# Binder design against dihydrofolate reductase

The target is dihydrofolate reductase from Hyphomicrobiales.

Target sequence: MLISLIVAHSANRAIGINGQLPWHIPDDLKYFKAITTGKPIIMGRKTFESIGKPLPERLNIVITTNVDLTIENCLVVNNLETAILEAQNFYKTKGTEQKEIFIIGGAQIFKQSMEFVNRIYITEIHAEYAGDVFFEELRSDDWVEVSRDIHNSENDIIPFSFVLYEKK

Starting minibinder: MKINLTAEQVAKKIEEIKKAYPNDKEKQAELTLYLGANNPLLTKAEKKDLFQRALDIAEVAPDAEGVYIYAHQQVKPYDKLLQ

Computed backbone of the complex, before any changes:
């Protein structure tokens, strides 16, 4: 079972401002869809609201302390540990070799999940953006970069890289 | 890359996009969004209208998830009740 985290952050490590992505990078949103489709996604309520609807072809798990909240086509739970258990249950009827679940945000959920995460998919955006939520630096003692796909084409208005980290 | 088009020129460009990509709703939505996002000649209200139009197209286009997510963030206020 792989517990993965997927995040895009700016050069100054911003991940959001006022519930929005500070940038528009269509290829990153397509990458996010490609990586997560068919797999459980775990998010906080603020992240669900910023997305606006349950994402198709994925088990959408939303964490909230509001015990009475229900969301159509989502599984609502009240803590991260339960979210991970429900994501694992998704795979109990699947005959797949690779079982991967995704933590997709926001900042508080990312912080809570770090002790469980084995793999981090980072989109590094090579520009500074104003932000009000940030992704913490990864300790090099704990994480190793295993691949880097650099996108610095002259046709792109914002250079970025897709980077994969695995836990040491 | 900034786009320096007036609101009138943007309206004309949108019609050209529809004619160029009549069966590609994802492309129509993405290009409509792009005209608003990178255009300093548009007012805030004009940009929001373009984001809403892109959102409406993306809502009925199953392959336009990224456009939906971005446009939704631009037109919906941050929902503090869900914090």
């Amino acid at each position: 079972m792989l517990i993965s985290l997927i995040v895009a952050h700016s050069a100054n490590r911003a991940i959001g401002i006022n519930g929005q992505l500070p940038w528009h990078i269509p290829d990153d949103l397509k990458y996010f869809k490609a990586i997560t489709t068919g797999k459980p996604i775990i998010m906080g309520r603020k992240t669900f609201e910023s997305i606006g609807k349950p994402l198709p072809e994925r088990l959408n798990i939303v964490i909230t302390t509001n015990v009475d909240l229900t969301i159509e086509n989502c599984l609502v739970v009240n803590n991260l540990e339960t979210a991970i258990l429900e994501a694992q249950n998704f795979y109990k009827t699947k005959g797949t070799e690779q079982k991967e679940i995704f933590i997709i945000g926001g900042a508080q959920i990312f912080k809570q999940s770090m002790e469980f995460v084995n793999r981090i998919y980072i989109t590094e955006i090579h520009a500074e953006y104003a932000g009000d939520v940030f992704f913490e630096e990864l300790r090099s003692d704990d994480w190793v970069e295993v691949s880097r796909d650099i996108h610095n084409s002259e046709n792109d208005i914002i250079p970025f890289s897709f980077v994969l980290y695995e836990k040491k | 890359m900034k786009i320096n088009l007036t609101a009138e020129q943007v309206a004309k460009k949108i019609e050209e996009i529809k004619k160029a990509y009549p069966n590609d709703k994802e492309k129509q939505a993405e290009l409509t969004l792009y005209l608003g996002a990178n255009n300093p000649l548009l007012t805030k209200a004009e940009k929001k209208d373009l984001f809403q139009r892109a959102l409406d197209i993306a809502e009925v286009a199953p392959d336009a998830e990224g456009v939906y997510i971005y446009a939704h963030q631009q037109v919906k206020p941050y929902d503090k009740l869900l914090q």

All structures and changes in binding described here are computed predictions, not measurements.

## The binder's helices 2 and 4

Q: Trial 1 makes the mutation Tyr34→Arg in binder helix 2, where the tyrosine has no steady target contact. What follows?

A: The predicted effect is neutral, so the starting design remains the running best. The arginine only grazes target Pro26, probably too lightly to matter.

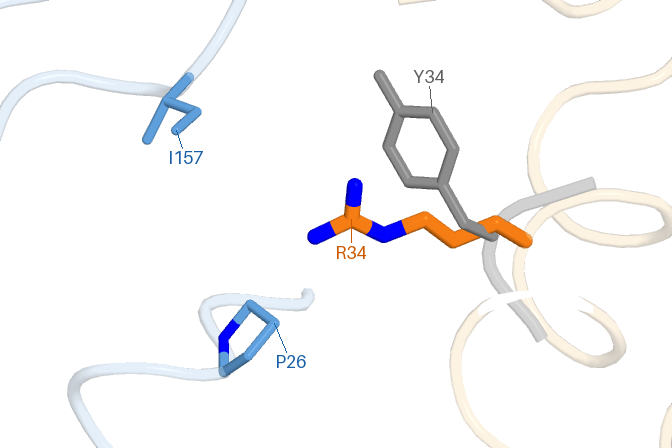
Tyr34→Arg with target Pro26 and Ile157; in the close-ups, the old side chain is gray, the new one orange and target residues blue. The close-ups each come from a single predicted structure, whose polar contacts are dashed; a bond that most other predictions lack is treated as absent in the text.

Q: Binder Tyr68, in helix 4, packs against target Lys53. What does Tyr68→Ile do in trial 2?

A: The modelled interface deteriorates sharply, and the binder has no reliable placement. A flat ring can lie along a lysine's hydrocarbon stem, and the shorter, branched isoleucine may be unable to replace it.

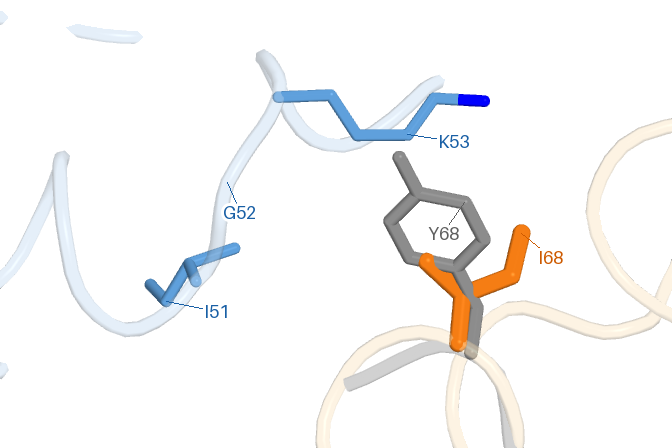
Tyr68→Ile with target Ile51, Gly52 and Lys53.

Q: Trial 3 tests Glu30→Ile/Glu65→Thr. Binder Glu30 brushes target Pro26, while Glu65 in helix 4 packs against target Lys33 and Leu55 and forms a salt bridge with Arg58. How does the pair fare?

A: The variant is expected to be a much weaker binder, with no dependable pose. Losing the salt bridge is a plausible cause, though the two mutations cannot be separated.

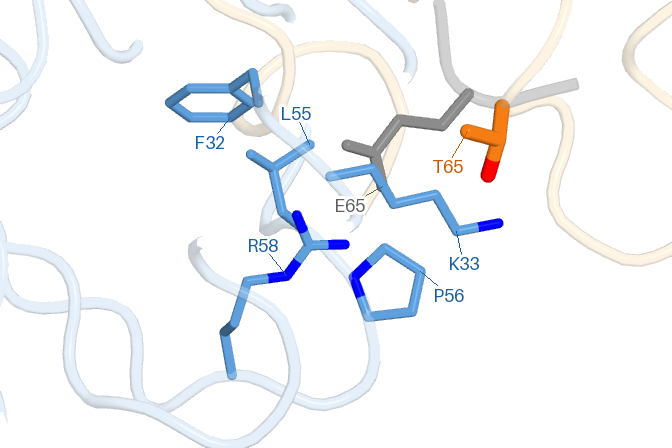
Glu65→Thr, overlaid on the earlier design's pose, with target Lys33, Leu55 and Arg58.

Q: Binder Leu33 rests on target His24. Binder His72 packs against target Ile51 and Gly52 and hydrogen-bonds to the Ser50 backbone. What comes of Leu33→Tyr/His72→Tyr in trial 4?

A: The modelled interface improves, making this the running best. Tyr33 still rests on target His24, and Tyr72 covers target Ser50, Ile51 and Gly52 without the old hydrogen bond. Binder Ile69 gains packing on target Leu29, while binder Tyr70 gains packing on target Leu21 and a hydrogen bond to the Ile25 backbone. The larger rings may seat the binder more snugly, but neither can be credited alone.

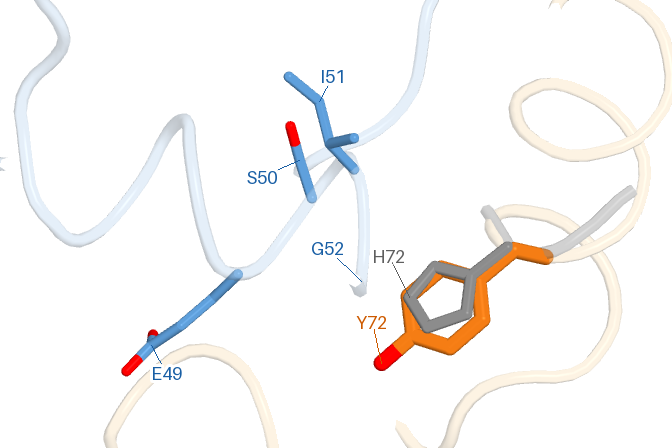
His72→Tyr with target Glu49, Ser50, Ile51 and Gly52.

Q: Trial 5 combines Glu65→Gly/Gln83→Glu, changing the partner of target Arg58 and a terminal residue that skims target Arg45 and Glu49. What is the result?

A: The predicted effect is strongly negative, and the binder's position becomes uncertain. Glycine offers neither charge nor side-chain packing and tends to loosen helices, so position 65 is the likelier cause.

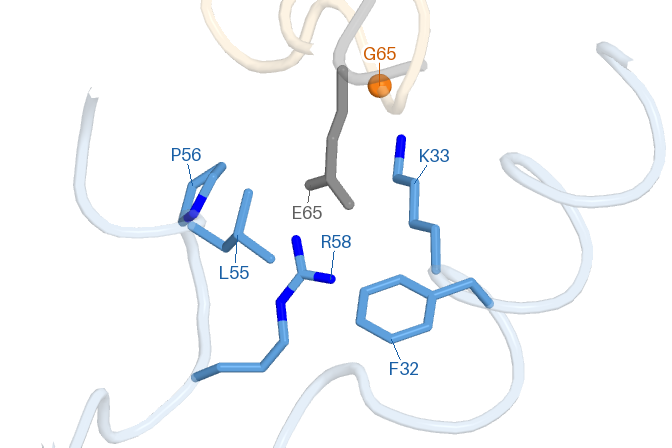
Glu65→Gly with target Lys33, Leu55 and Arg58.

## Around the start of binder helix 4

Q: Binder Pro62, in a loop, lightly touches target Lys33, and binder Tyr68 lies against target Lys53. How does trial 6, Pro62→Trp/Tyr68→Phe, compare?

A: A weaker binder is expected. Both new residues keep the old contacts. Binder Glu30 gains a salt bridge with target Lys30, but binder Met1 and Tyr78 lose their packing on target Asp156 and Asn18. The cost could lie in the missing hydroxyl or in a loop no longer stiffened by proline.

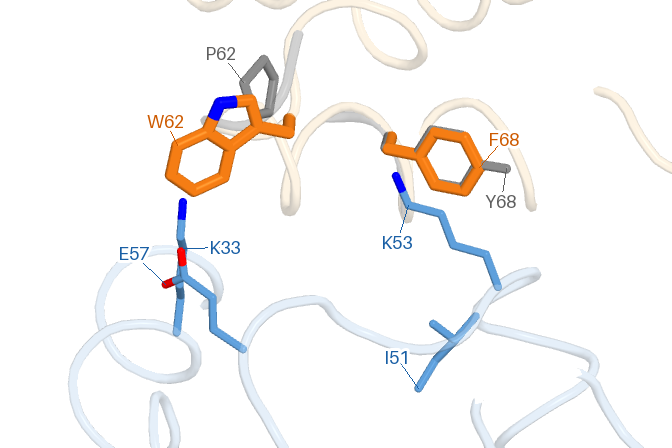
Pro62→Trp/Tyr68→Phe with target Lys33, Ile51, Lys53 and Glu57.

Q: Binder Gly66, in helix 4, makes only glancing contact with target Leu29. What happens with Gly66→Tyr in trial 7?

A: The predicted effect is positive, and Tyr66 joins the running best. Its ring packs against Pro26, Leu29 and Lys30 on a target helix, and binder Pro62 gains a backbone hydrogen bond to target Lys33. A few packing contacts elsewhere disappear, but covering nonpolar surface that glycine left bare probably outweighs them.

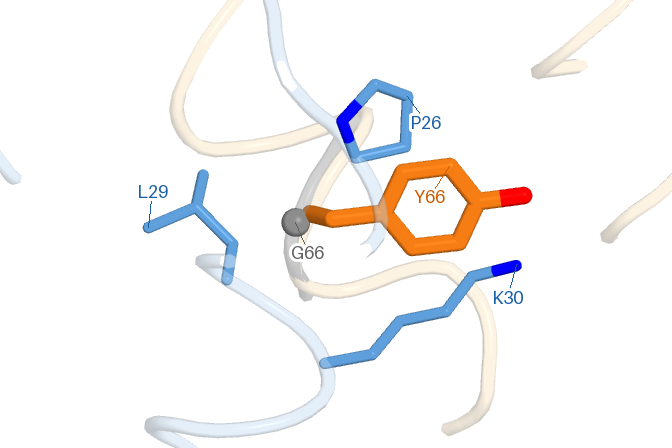
Gly66→Tyr with target Pro26, Leu29 and Lys30.

Q: Trial 8 introduces Glu59→Lys/Glu65→Val. Binder Glu59, in helix 3, grazes target Lys53, and Glu65 pairs with target Arg58. Where does this lead?

A: The modelled interface deteriorates severely, leaving no trustworthy pose. Valine cannot form the salt bridge, and the new lysine may repel target Lys53. Either could contribute.

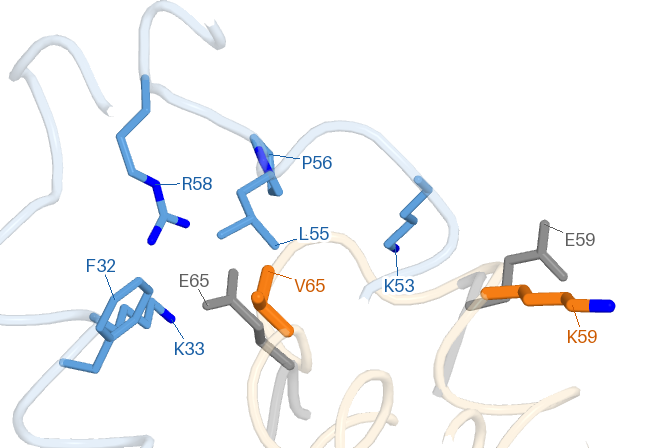
Glu59→Lys/Glu65→Val with target Lys33, Lys53, Leu55 and Arg58.

Q: Binder Pro62 now bonds through its backbone to target Lys33, and Tyr66 covers target Pro26, Leu29 and Lys30. What does Pro62→His/Tyr66→Ala do in trial 9?

A: This is expected to be a far weaker binder. His62 merely brushes target Lys33 and Glu57, and Ala66 reaches only Leu29. A salt bridge from binder Glu30 to target Lys30 appears but does not compensate. The result fits a need for bulk at 66, although the loop mutation may share the blame.

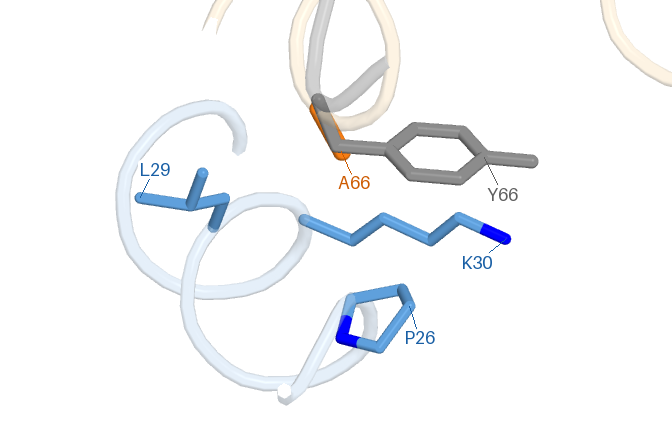
Tyr66→Ala with target Pro26, Leu29 and Lys30.

## The flanks and centre of the interface

Q: Binder Glu26, in helix 2, sits just within reach of target Lys30. How does Glu26→Tyr fare in trial 10?

A: The predicted effect is negative, even though Tyr26 hydrogen-bonds to target Lys30 and binder Tyr34 gains packing on target His24. The contacts do not explain this, but a negative charge near the lysine may be worth more than an exposed hydrogen bond.

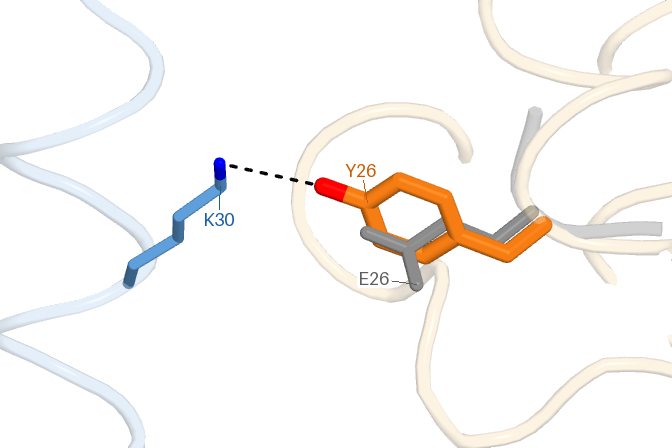
Glu26→Tyr with target Lys30.

Q: Trial 11 tests Glu65→Tyr/Tyr72→Ile, replacing the salt bridge to target Arg58 and the ring over target Ser50, Ile51 and Gly52. What is the effect?

A: The modelled interface deteriorates greatly, and no convincing pose emerges. Tyrosine lacks glutamate's charge and isoleucine lacks a broad, flat face, so both sites may suffer.

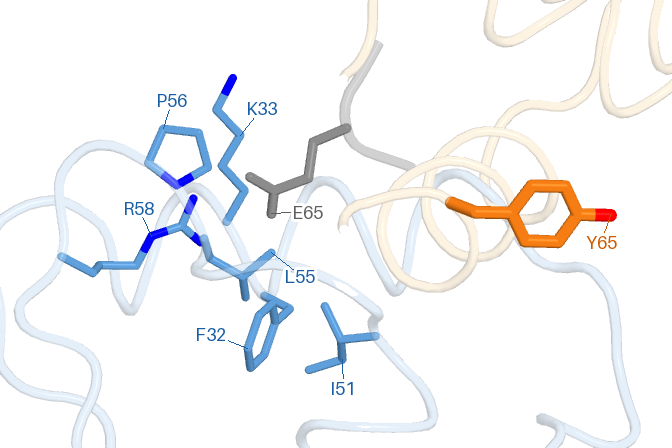
Glu65→Tyr, overlaid on the earlier design's pose, with target Lys33, Leu55 and Arg58.

Q: Binder Tyr70, in helix 4, packs against target Leu21, His24, Ile25 and Leu29 and hydrogen-bonds to the Ile25 backbone. What does trial 12, Tyr70→Lys, bring?

A: The variant is expected to be a weaker binder. Lys70 hydrogen-bonds to the backbone of target Leu21 and Trp23, but keeps packing only on His24 and Leu29. This largely nonpolar site probably suits a ring better than a flexible, charged chain.

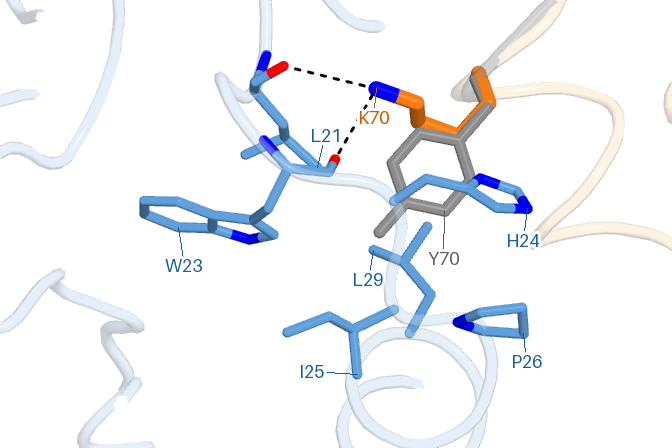
Tyr70→Lys with target Leu21, Trp23, His24, Ile25 and Leu29.

Q: Binder Glu26 lightly touches target Lys30, as binder Lys76 in helix 4 does target Glu49 and Ser50. What follows from Glu26→Asp/Lys76→Glu in trial 13?

A: The predicted effect is large and negative. Neither new residue holds a steady target contact, though binder Tyr33 gains a hydrogen bond to target His24 and binder Leu81 packs on target Glu49. Glu76 may be repelled by Glu49, and Asp26 may be too short to reach Lys30.

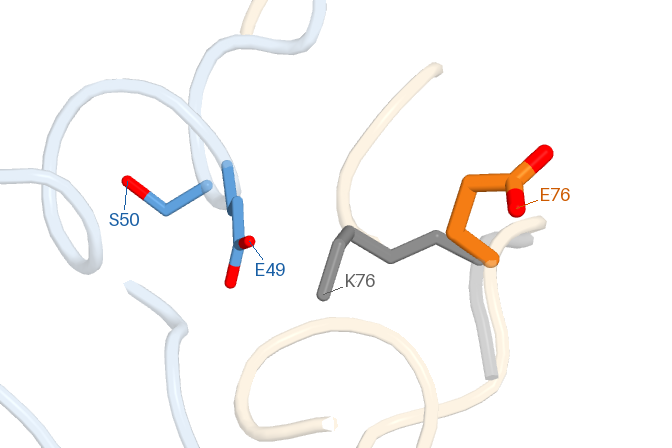
Lys76→Glu with target Glu49 and Ser50.

## The rim and the far end of binder helix 4

Q: Trial 14 makes Met1→His/Lys80→Arg. Binder Met1 skims target Asp156, and Lys80 has no lasting target contact. What changes?

A: The modelled interface rates about the same, and the running best stays. Neither new residue engages the target steadily, which may explain the indifference. Binder Tyr34 gains packing on target His24, while binder Gln73 loses a hydrogen bond to the target's Ser50 backbone.

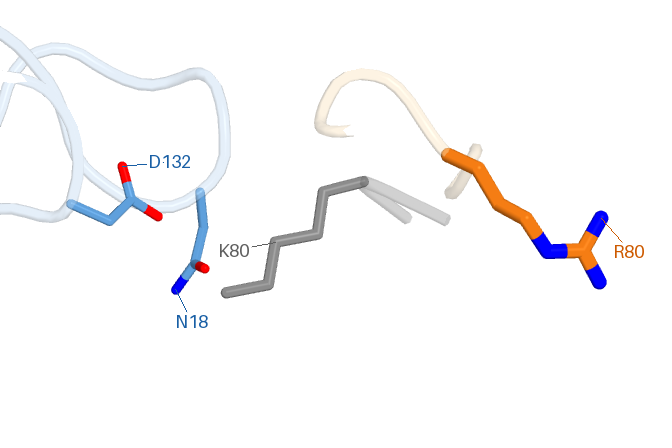
Lys80→Arg with target Asn18 and Asp132.

Q: Binder Glu65 pairs with target Arg58, and binder Gln74 brushes target Gln20. How does Glu65→Tyr/Gln74→Ser do in trial 15?

A: A much weaker binder is expected, again without a reliable pose. Gln74 makes so little contact that the lost glutamate is the more probable reason.

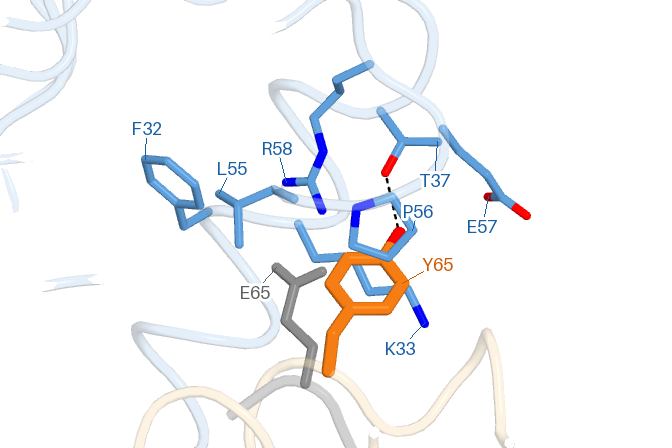
Glu65→Tyr with target Lys33, Leu55 and Arg58.

Q: Neither binder Gly36, in helix 2, nor Pro77, in helix 4, touches the target steadily. What does Gly36→Ala/Pro77→Lys do in trial 16?

A: The modelled interface improves greatly, and this becomes the running best. The contacts do not account for it: Ala36 has no steady partner, Lys77 only grazes target Gln20, and binder Tyr78 loses its packing on target Asn18. Alanine and lysine favor helices more than glycine and proline do, so one or both may steady the binder's fold.

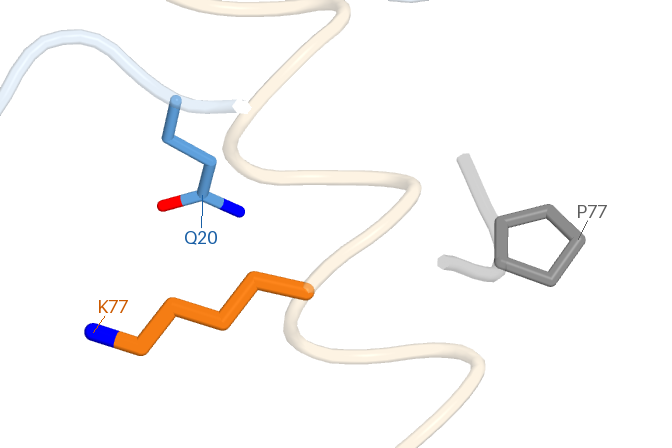
Pro77→Lys with target Gln20, the old binder overlaid on the new pose.

## What this target wants from a binder

The best design overall carries Leu33→Tyr/Gly36→Ala/Gly66→Tyr/His72→Tyr/Pro77→Lys. Its interface is confidently modelled, and it is expected to be a much stronger binder than the starting design.

Final sequence: MKINLTAEQVAKKIEEIKKAYPNDKEKQAELTYYLAANNPLLTKAEKKDLFQRALDIAEVAPDAEYVYIYAYQQVKKYDKLLQ

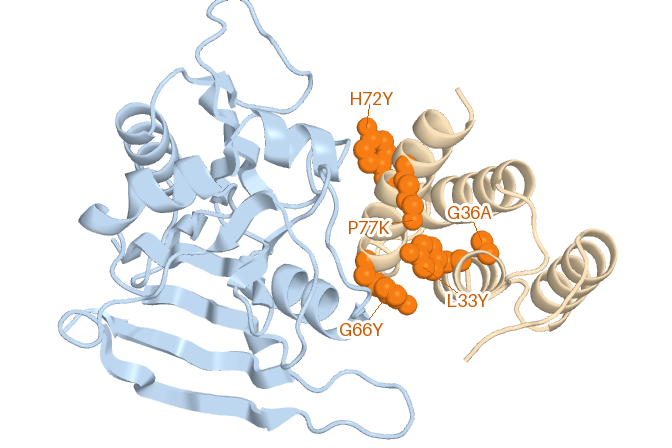
The final complex, with the target pale blue, the binder pale orange and side chains that differ from the start as orange spheres.

The predictions favor an interface carried by binder helix 4, with glutamate at 65 to pair with target Arg58. Every variant lacking it loses a reliable pose, although each also carries a second mutation. They favor tyrosines along that helix: 66 on target Pro26, Leu29 and Lys30; 68 on Lys53; 70 on Leu21, His24, Ile25 and Leu29; and 72 on Ser50, Ile51 and Gly52.

In support, binder Tyr33 rests on target His24, Ile69 packs on target Leu29, and Pro62 bonds through its backbone to target Lys33. Binder Gln73 and Lys76 hydrogen-bond to the target backbone, the former at Leu21 and Ser50 and the latter at Glu49.

The predictions also favor keeping binder Glu26 near target Lys30 and, on the evidence of one paired trial, helix-forming residues at 36 and 77. They argue against trading the interface rings for small, branched or charged side chains and, more tentatively, against placing like charges beside target Glu49 or Lys53.